A glutamate sat on a strand at one side of this site on bacterial phosphoribosyl-AMP cyclohydrolase, a negative charge next to a valine and a methionine. Nearby lay a helix ending in a leucine and two serines, and beyond it the acidic N-terminal segment.

The target sequence was: MTHDEIDLERLVKFNSDGLVPAIVQDSTNNEVLMMAWMNLESLRLTLSSGRTWFYSRSRQELWAKGDTSGAIQEVMSLLYDCDGDTLLIKVIQRGSGACHTGNYSCFYRDLIADSKMAS

The starting binder, a nanobody, was: EVQLLESGGGLVQAGDSLRLSCAASGRPVSNFSMGWFRQAPGKEREFVAAITRLLDSTYYADSVKGRFTISRDNAKNTVYLQMNSLKPEDTAIYYCAASPAFLLDDPDDESIYNYWGQGTQVTVSS

Predicted structure:
């Protein structure tokens, strides 16, 4: 059996730590759900599983989004930017949402409004 | 939210050919790696063939290599399994399955296939 081969490093420019940022967007409503980091291995796992895999810088390990929570992100398309140093992953978001706080998107806190109330 | 519907099964004699179709609706087949599995009475479901989303690379179980061909027609939103030189041991319910994976490290791993059809019966008499 022959596996597909693709030269991701020709197209995607990983930084000096071997990482690339990935923006995750809901494919149905275009909401930006989260941002996380990927290395080459997590990008290959994302391709071979069809669900998002990331690299945790703090834990120094791979992780599959939704393994514990059931909030799996099925990959609809995988885009990269004009410089090749950022990914946009359009997904079908399963389960309760992308954020460990229970929100559908990780981007729900308003920096300016919260700054005013902190005074 | 992709629905898969297999057709083209039936009763044939050994040595005959059949073509199975898997029609998709809701989402295009180009969004998936596609697979065929089969289950004979009293046996576990087994892998038959797959075609990858990324490059249309094909995989076959050893028992069907050289006899079966998987293909994809994106314009008709359909995947086919051409089955030649059929044998009684090919008798089974044939299932179409779809995976969002772009490439298949383990095409026989059922857990990578998120969507399944209801199956079509193929019976090969001697």
């Amino acid at each position: 059996m022959t596996h597909d081969e693709i030269d991701l490093e020709r197209l995607v420019k990983f930084n000096s730590d071997g990482l690339v940022p990935a923006i995750v967007q809901d494919s149905t409503n275009n909401e930006v759900l989260m941002m996380a980091w990927m290395n080459l291995e997590s990008l290959r796992l994302t391709l071979s599983s069809g669900r998002t895999w990331f690299y945790s810088r703090s834990r120094q390990e791979l992780w599959a989004k939704g393994d514990t929570s059931g909030a799996i992100q099925e990959v609809m398309s995988l885009l990269y930017d004009c410089d090749g140093d950022t990914l946009l992953i359009k997904v079908i978001q399963r389960g309760s949402g992308a954020c460990h706080t229970g929100n559908y998107s990780c981007f729900y806190r308003d920096l300016i409004a919260d700054s005013k109330m902190a005074s | 939210e992709v629905q898969l519907l297999e057709s083209g099964g039936g009763l044939v004699q050994a040595g005959d050919s059949l073509r199975l179709s898997c029609a998709a609706s809701g989402r295009p087949v180009s969004n998936f790696s596609m697979g065929w599995f089969r289950q004979a009475p009293g046996k576990e479901r087994e892998f038959v063939a797959a075609i990858t989303r990324l490059l249309d690379s094909t995989y076959y179980a050893d028992s069907v290599k050289g006899r079966f061909t998987i293909s994809r027609d994106n314009a008709k939103n359909t995947v086919y399994l051409q089955m030649n030189s059929l044998k009684p041991e090919d008798t089974a319910i044939y299932y179409c399955a779809a995976s969002p994976a772009f490439l298949l490290d383990d095409p026989d791993d059922e857990s990578i296939y998120n969507y399944w059809g209801q199956g079509t019966q193929v019976t090969v008499s001697s």

Numbering ran sequentially along each chain, not by an antibody scheme. All structures and outcomes came from computer prediction, and none from experiment. Each candidate was compared with the parent sequence, the best design up to that point.

## Candidate 1

L54F+A101S altered the binder's Leu54 in CDR2, which rested on target Asp4 and Ile6, and its Ala101 in CDR3, which lay against target Ser48 and Ser49. By the model, binding became far less likely. No reliable complex emerged, so contacts could not explain the loss.

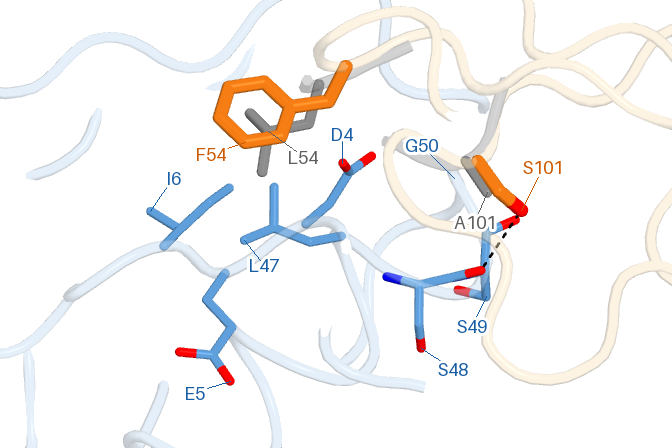
L54F+A101S is shown near target Asp4, Ile6, Ser48 and Ser49, with old side chains gray, new ones orange and target residues blue. These views use one predicted model apiece and draw its polar contacts as dashes; some don't hold up in repeat predictions, and the text doesn't count them.

## Candidate 2

R27W+Y115E replaced two partners of target Glu74: Arg27 in CDR1, through a salt bridge, and Tyr115 in CDR3, through a hydrogen bond. The pair was expected to hurt greatly, and the binder could not be placed with confidence. Removing a positive charge and adding a negative one near the glutamate plausibly turned attraction into repulsion.

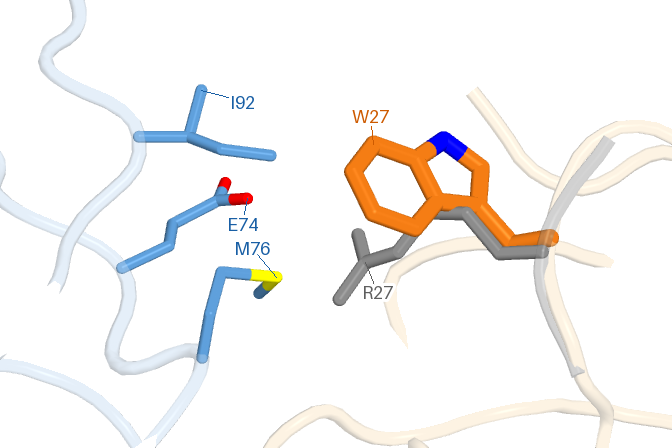
R27W is shown with target Glu74, Met76 and Ile92.

## Candidate 3

S57T+P100I changed Ser57 in CDR2, hydrogen-bonded to target Asp4, and Pro100 in CDR3, seated on target Gly50 and Glu74. The edits were expected to help and entered the parent sequence. Thr57 kept the bond and added packing, while Ile100 kept proline's partners. Binder Leu103 gained a backbone hydrogen bond with target Leu47, although Tyr115 lost its bonds to target Glu74 and Arg94. Removing proline may have let CDR3 settle, but neither edit was tested alone.

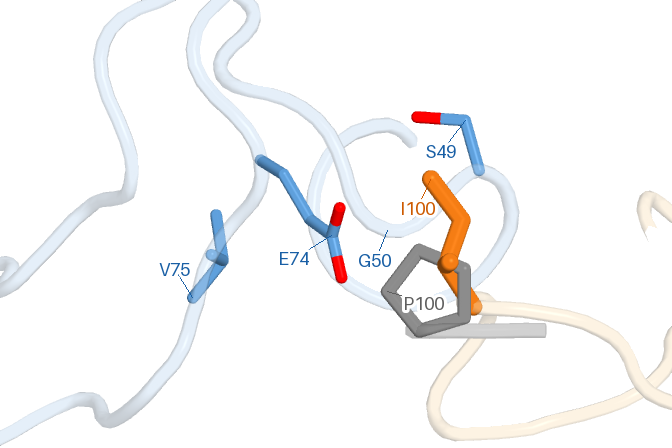
P100I is shown with target Gly50 and Glu74.

## Candidate 4

L54Y+L103E replaced Leu54, now against target Ile6, and Leu103, which covered target Asp4, Leu47 and Ser48. The model judged this candidate less likely to bind. Tyr54 only grazed target Met76, and binder Thr52 lost hold of target Asp4. Glu103 hydrogen-bonded to the target backbone at Ile6 and Leu47, but its charge probably suited this greasy, acid-bordered patch poorly.

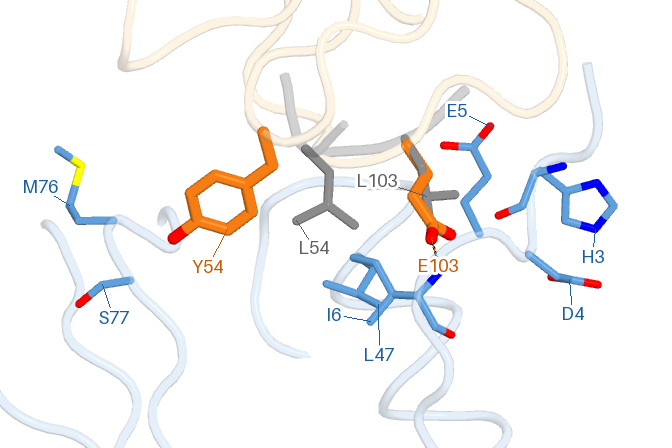
L54Y+L103E is shown with target Asp4, Ile6, Leu47 and Met76.

## Candidate 5

L54E+T57I removed Leu54 from target Ile6 and took away the Thr57 hydroxyl that bonded to target Asp4. Binding was more likely, by the model, and both edits were carried forward. Glu54 just brushed target Met76, and Ile57 lay on target Glu5. Binder Thr52 and Leu55 released target Asp4, while Leu103 and Asp105 picked up target His3. The benefit may have come from this rearranged grip on the N-terminal segment.

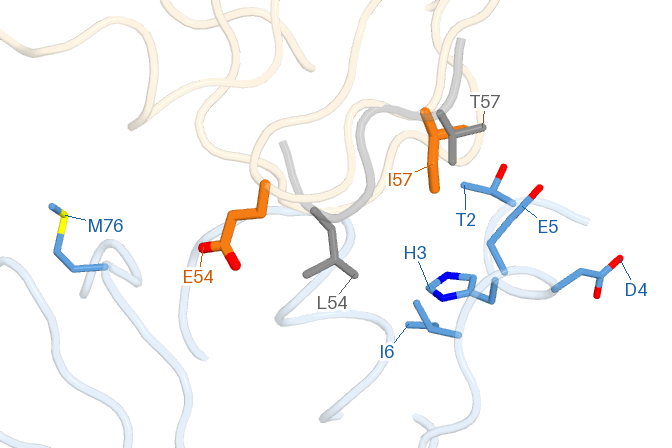
L54E+T57I is shown with target Asp4, Glu5, Ile6 and Met76.

## Candidate 6

R27I+N31F changed two CDR1 residues: Arg27, paired with target Glu74, and Asn31, at the fringe of target Met76. This was expected to hurt severely. Phe31 settled on the methionine, but Ile27 found no lasting partner, suggesting that the added packing could not repay the lost salt bridge.

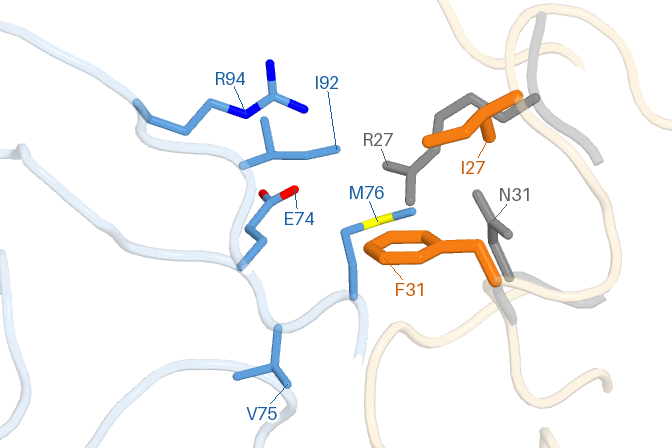
R27I+N31F is shown with target Glu74, Met76 and Arg94.

## Candidate 7

I100Q+L104V replaced Ile100, on target Gly50 and Glu74, and Leu104, which scarcely reached target Thr2. The model made binding much less likely. Gln100 hydrogen-bonded to Glu74 but left Gly50, and Val104 remained peripheral. The new bond may not have covered the cost of stripping water from an amide.

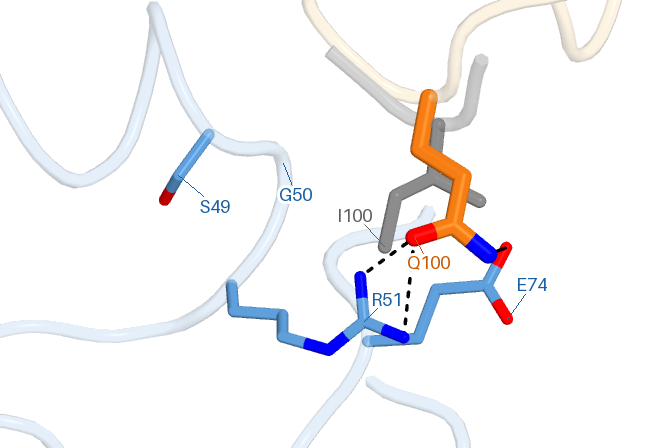
I100Q is shown with target Gly50 and Glu74.

## Candidate 8

Y59F+L103I altered Tyr59 in CDR2, in faint contact with target Thr2, and Leu103, nestled against target His3, Ile6 and Leu47. Predicted binding was about the same, and the parent sequence stayed. Phe59 remained marginal. Ile103 traded target His3 for Ser48 while keeping Ile6, Leu47 and the backbone bond, so a similar aliphatic side chain apparently served.

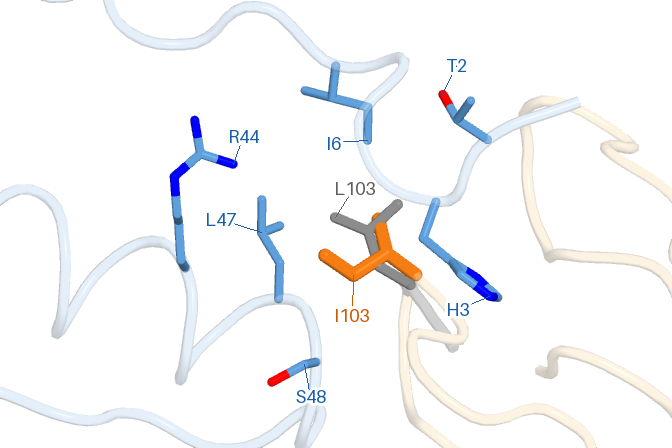
L103I is shown with target His3, Ile6, Leu47 and Ser48.

## Candidate 9

R27V+N31S shortened both Arg27, the partner of target Glu74, and Asn31, which skimmed target Met76. The candidate was far less likely to bind, by the model. Ser31 touched as lightly as asparagine had, and Val27 made no stable contact, which pointed to the missing salt bridge as the likelier cause.

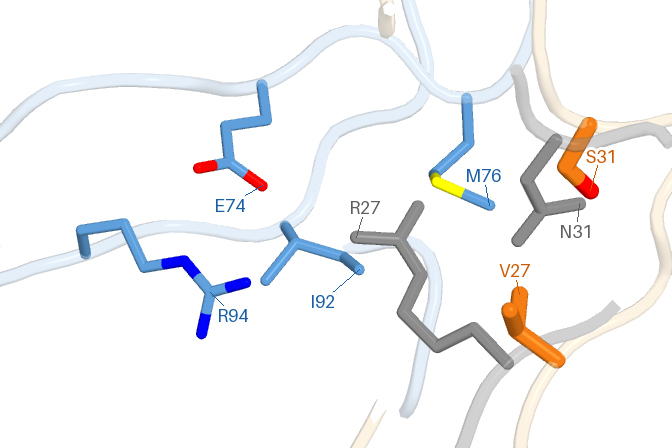
R27V+N31S is shown with target Glu74 and Met76.

## Candidate 10

F102A+L103Y changed the two CDR3 residues whose backbones bonded to target Leu47. Phe102 also covered target Leu47 and Val75, and Leu103 reached target His3 and Ile6. The edits were expected to hurt badly, and no dependable pose remained. Alanine may have left a hydrophobic surface bare, or tyrosine may have crowded its neighbors.

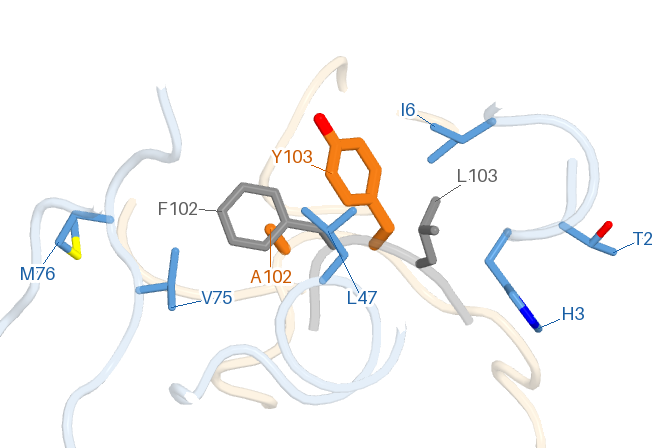
F102A+L103Y is shown with target Ile6, Leu47 and Val75.

## Candidate 11

R53W+L104H replaced two lightly engaged residues, Arg53 in CDR2 beside target Val75 and Met76, and Leu104 beside target Thr2. Modelled binding became far less likely, with no trustworthy placement of the binder. Such faint original contacts did not explain so large an effect.

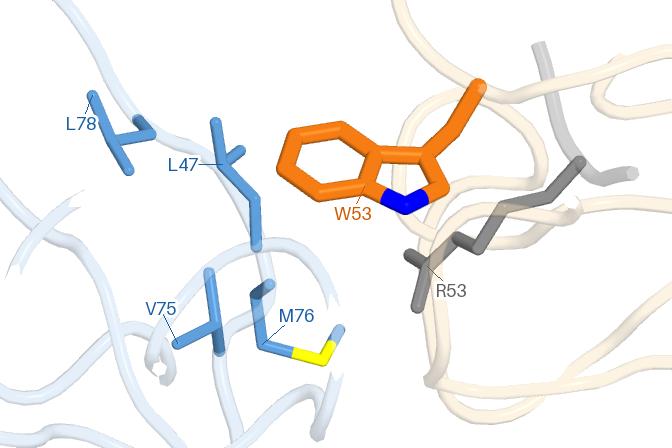
R53W is shown with target Leu47, Val75 and Met76.

## Candidate 12

I57L+D105N changed Ile57, resting on target Glu5, and Asp105 in CDR3, hydrogen-bonded to target His3. The pair was expected to make little difference and was not kept. Leu57 had no steady partner and Asn105 merely grazed target Ser48, so both original contacts seemed dispensable.

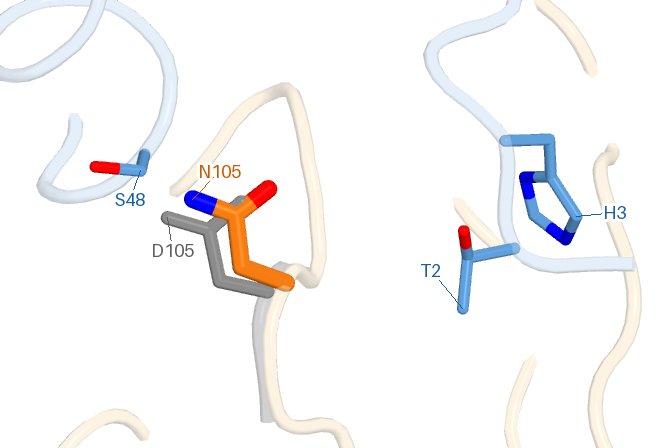
D105N is shown with target Thr2, His3 and Ser48.

## Candidate 13

Y59R+L103D put charges in place of Tyr59, at the edge of target Thr2, and Leu103, on target His3, Ile6 and Leu47. By the model, the chance of binding fell sharply. Arg59 gained a salt bridge to target Asp4 and a hydrogen bond to His3, but Asp103 lost Ile6 and the backbone bond to Leu47. As with glutamate, an acid at position 103 was the probable liability.

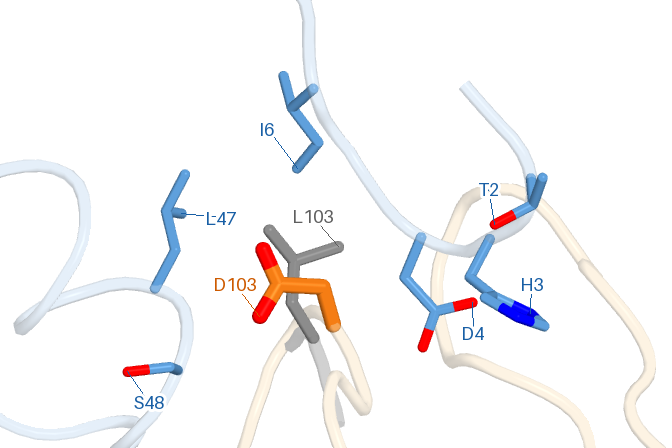
L103D is shown with target Asp4, Ile6 and Leu47.

## Candidate 14

I100Y+F102I replaced Ile100, against target Gly50 and Glu74, and Phe102, against target Leu47 and Val75. The combination was expected to hurt. Both new residues kept those partners, although binder Ala101 slipped off target Ser48 and Arg53 gained a bond to the backbone of target Val75. A poorer fit was possible, but the contacts gave no clear explanation.

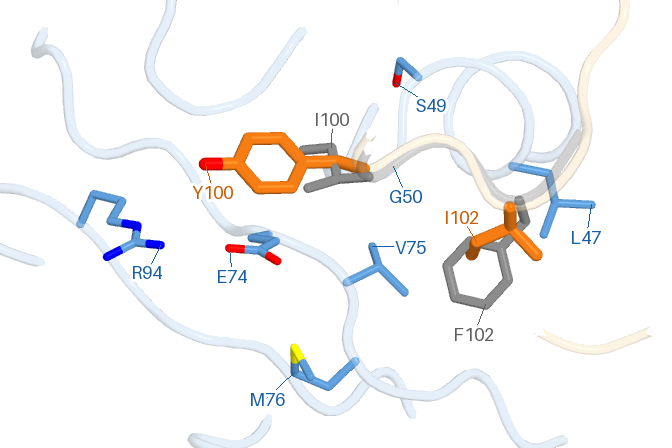
I100Y+F102I is shown with target Leu47, Gly50, Glu74 and Val75.

## Candidate 15

I100N+L104Q substituted amides for Ile100, on target Gly50 and Glu74, and Leu104, barely within reach of target Thr2. The model found binding much less likely and offered no convincing complex. Together with the glutamine candidate, this suggested that position 100 preferred a nonpolar side chain, though both had also altered Leu104.

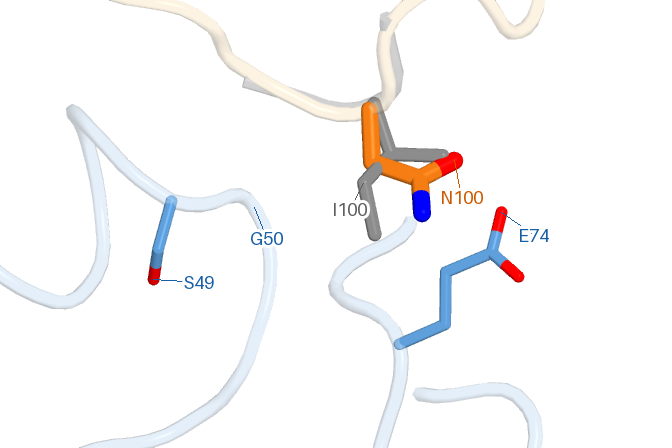
I100N is shown with target Ser49, Gly50 and Glu74.

## Candidate 16

E54Y+I100S changed Glu54, which brushed target Met76, and Ile100, over target Gly50 and Glu74. These edits were expected to hurt greatly. Tyr54 held no consistent contact, while Ser100 kept both partners and hydrogen-bonded to Glu74. Lost nonpolar bulk may have outweighed that bond, although every candidate with an aromatic residue at position 54 had also fared poorly.

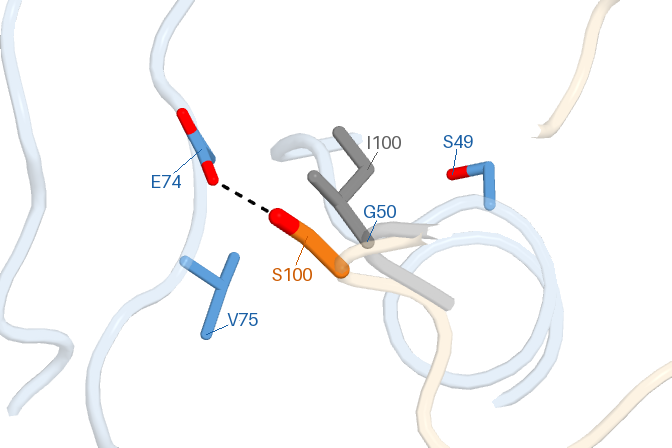
I100S is shown with target Gly50, Glu74 and Val75.

## Candidate 17

I57R+I100H replaced the isoleucines lying on target Glu5 and on target Gly50 and Glu74, respectively. Binding was far less likely, by the model. Arg57 formed a salt bridge with target Asp4 and His100 bonded to Glu74, but binder Leu103 and Asp105 let go of target His3. New polar bonds again seemed a poor exchange for aliphatic packing.

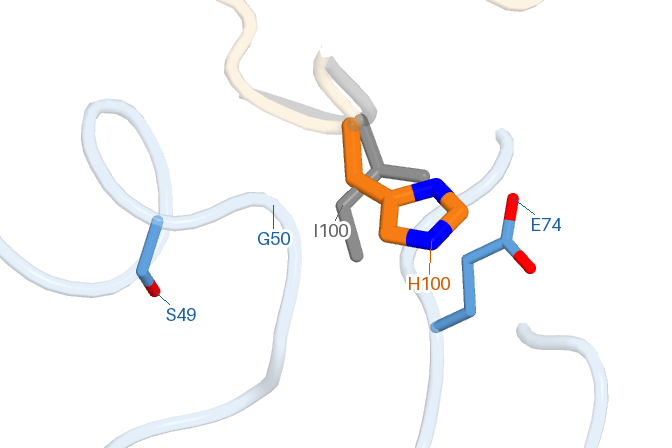
I100H is shown with target Ser49, Gly50 and Glu74.

## The resulting design

The best design was candidate 5, which carried L54E+S57I+P100I relative to the start. By the model, it was far more likely to bind than the starting nanobody, and its interface was predicted with confidence.

Its sequence was: EVQLLESGGGLVQAGDSLRLSCAASGRPVSNFSMGWFRQAPGKEREFVAAITRELDITYYADSVKGRFTISRDNAKNTVYLQMNSLKPEDTAIYYCAASIAFLLDDPDDESIYNYWGQGTQVTVSS

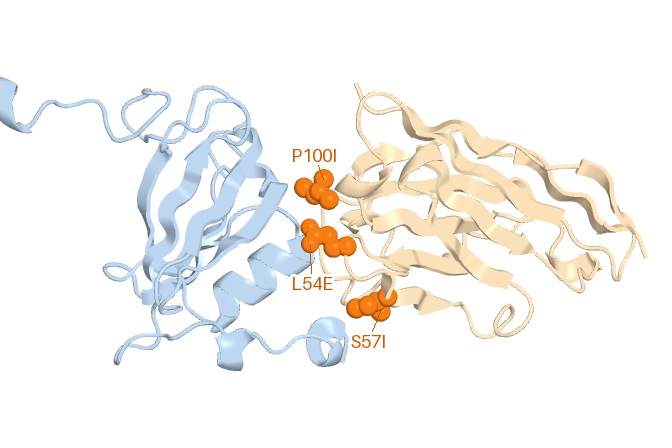
The whole final complex is shown with the target pale blue, the binder pale orange and side chains that differ from the start as orange spheres.

Because edits always came in pairs, the preferences of single positions remained inferences. The predictions favored a nonpolar CDR3 core: isoleucine at binder position 100 over target Gly50 and Glu74, phenylalanine at 102 on target Leu47 and Val75, and leucine or isoleucine at 103 against target Ile6 and Leu47. Backbone hydrogen bonds from positions 102 and 103 tied this core to Leu47, and binder Arg27 supplied the favored countercharge for target Glu74. At the rim, binder position 57 accepted isoleucine or leucine, 59 tyrosine or phenylalanine, and 105 aspartate or asparagine.

The predictions disfavored binders that gave up Arg27 or Phe102, or that carried a polar residue at 100, an acid at 103 or an aromatic ring at 54. They favored keeping the hydrophobic core and the Arg27 salt bridge over adding polar bonds at their expense.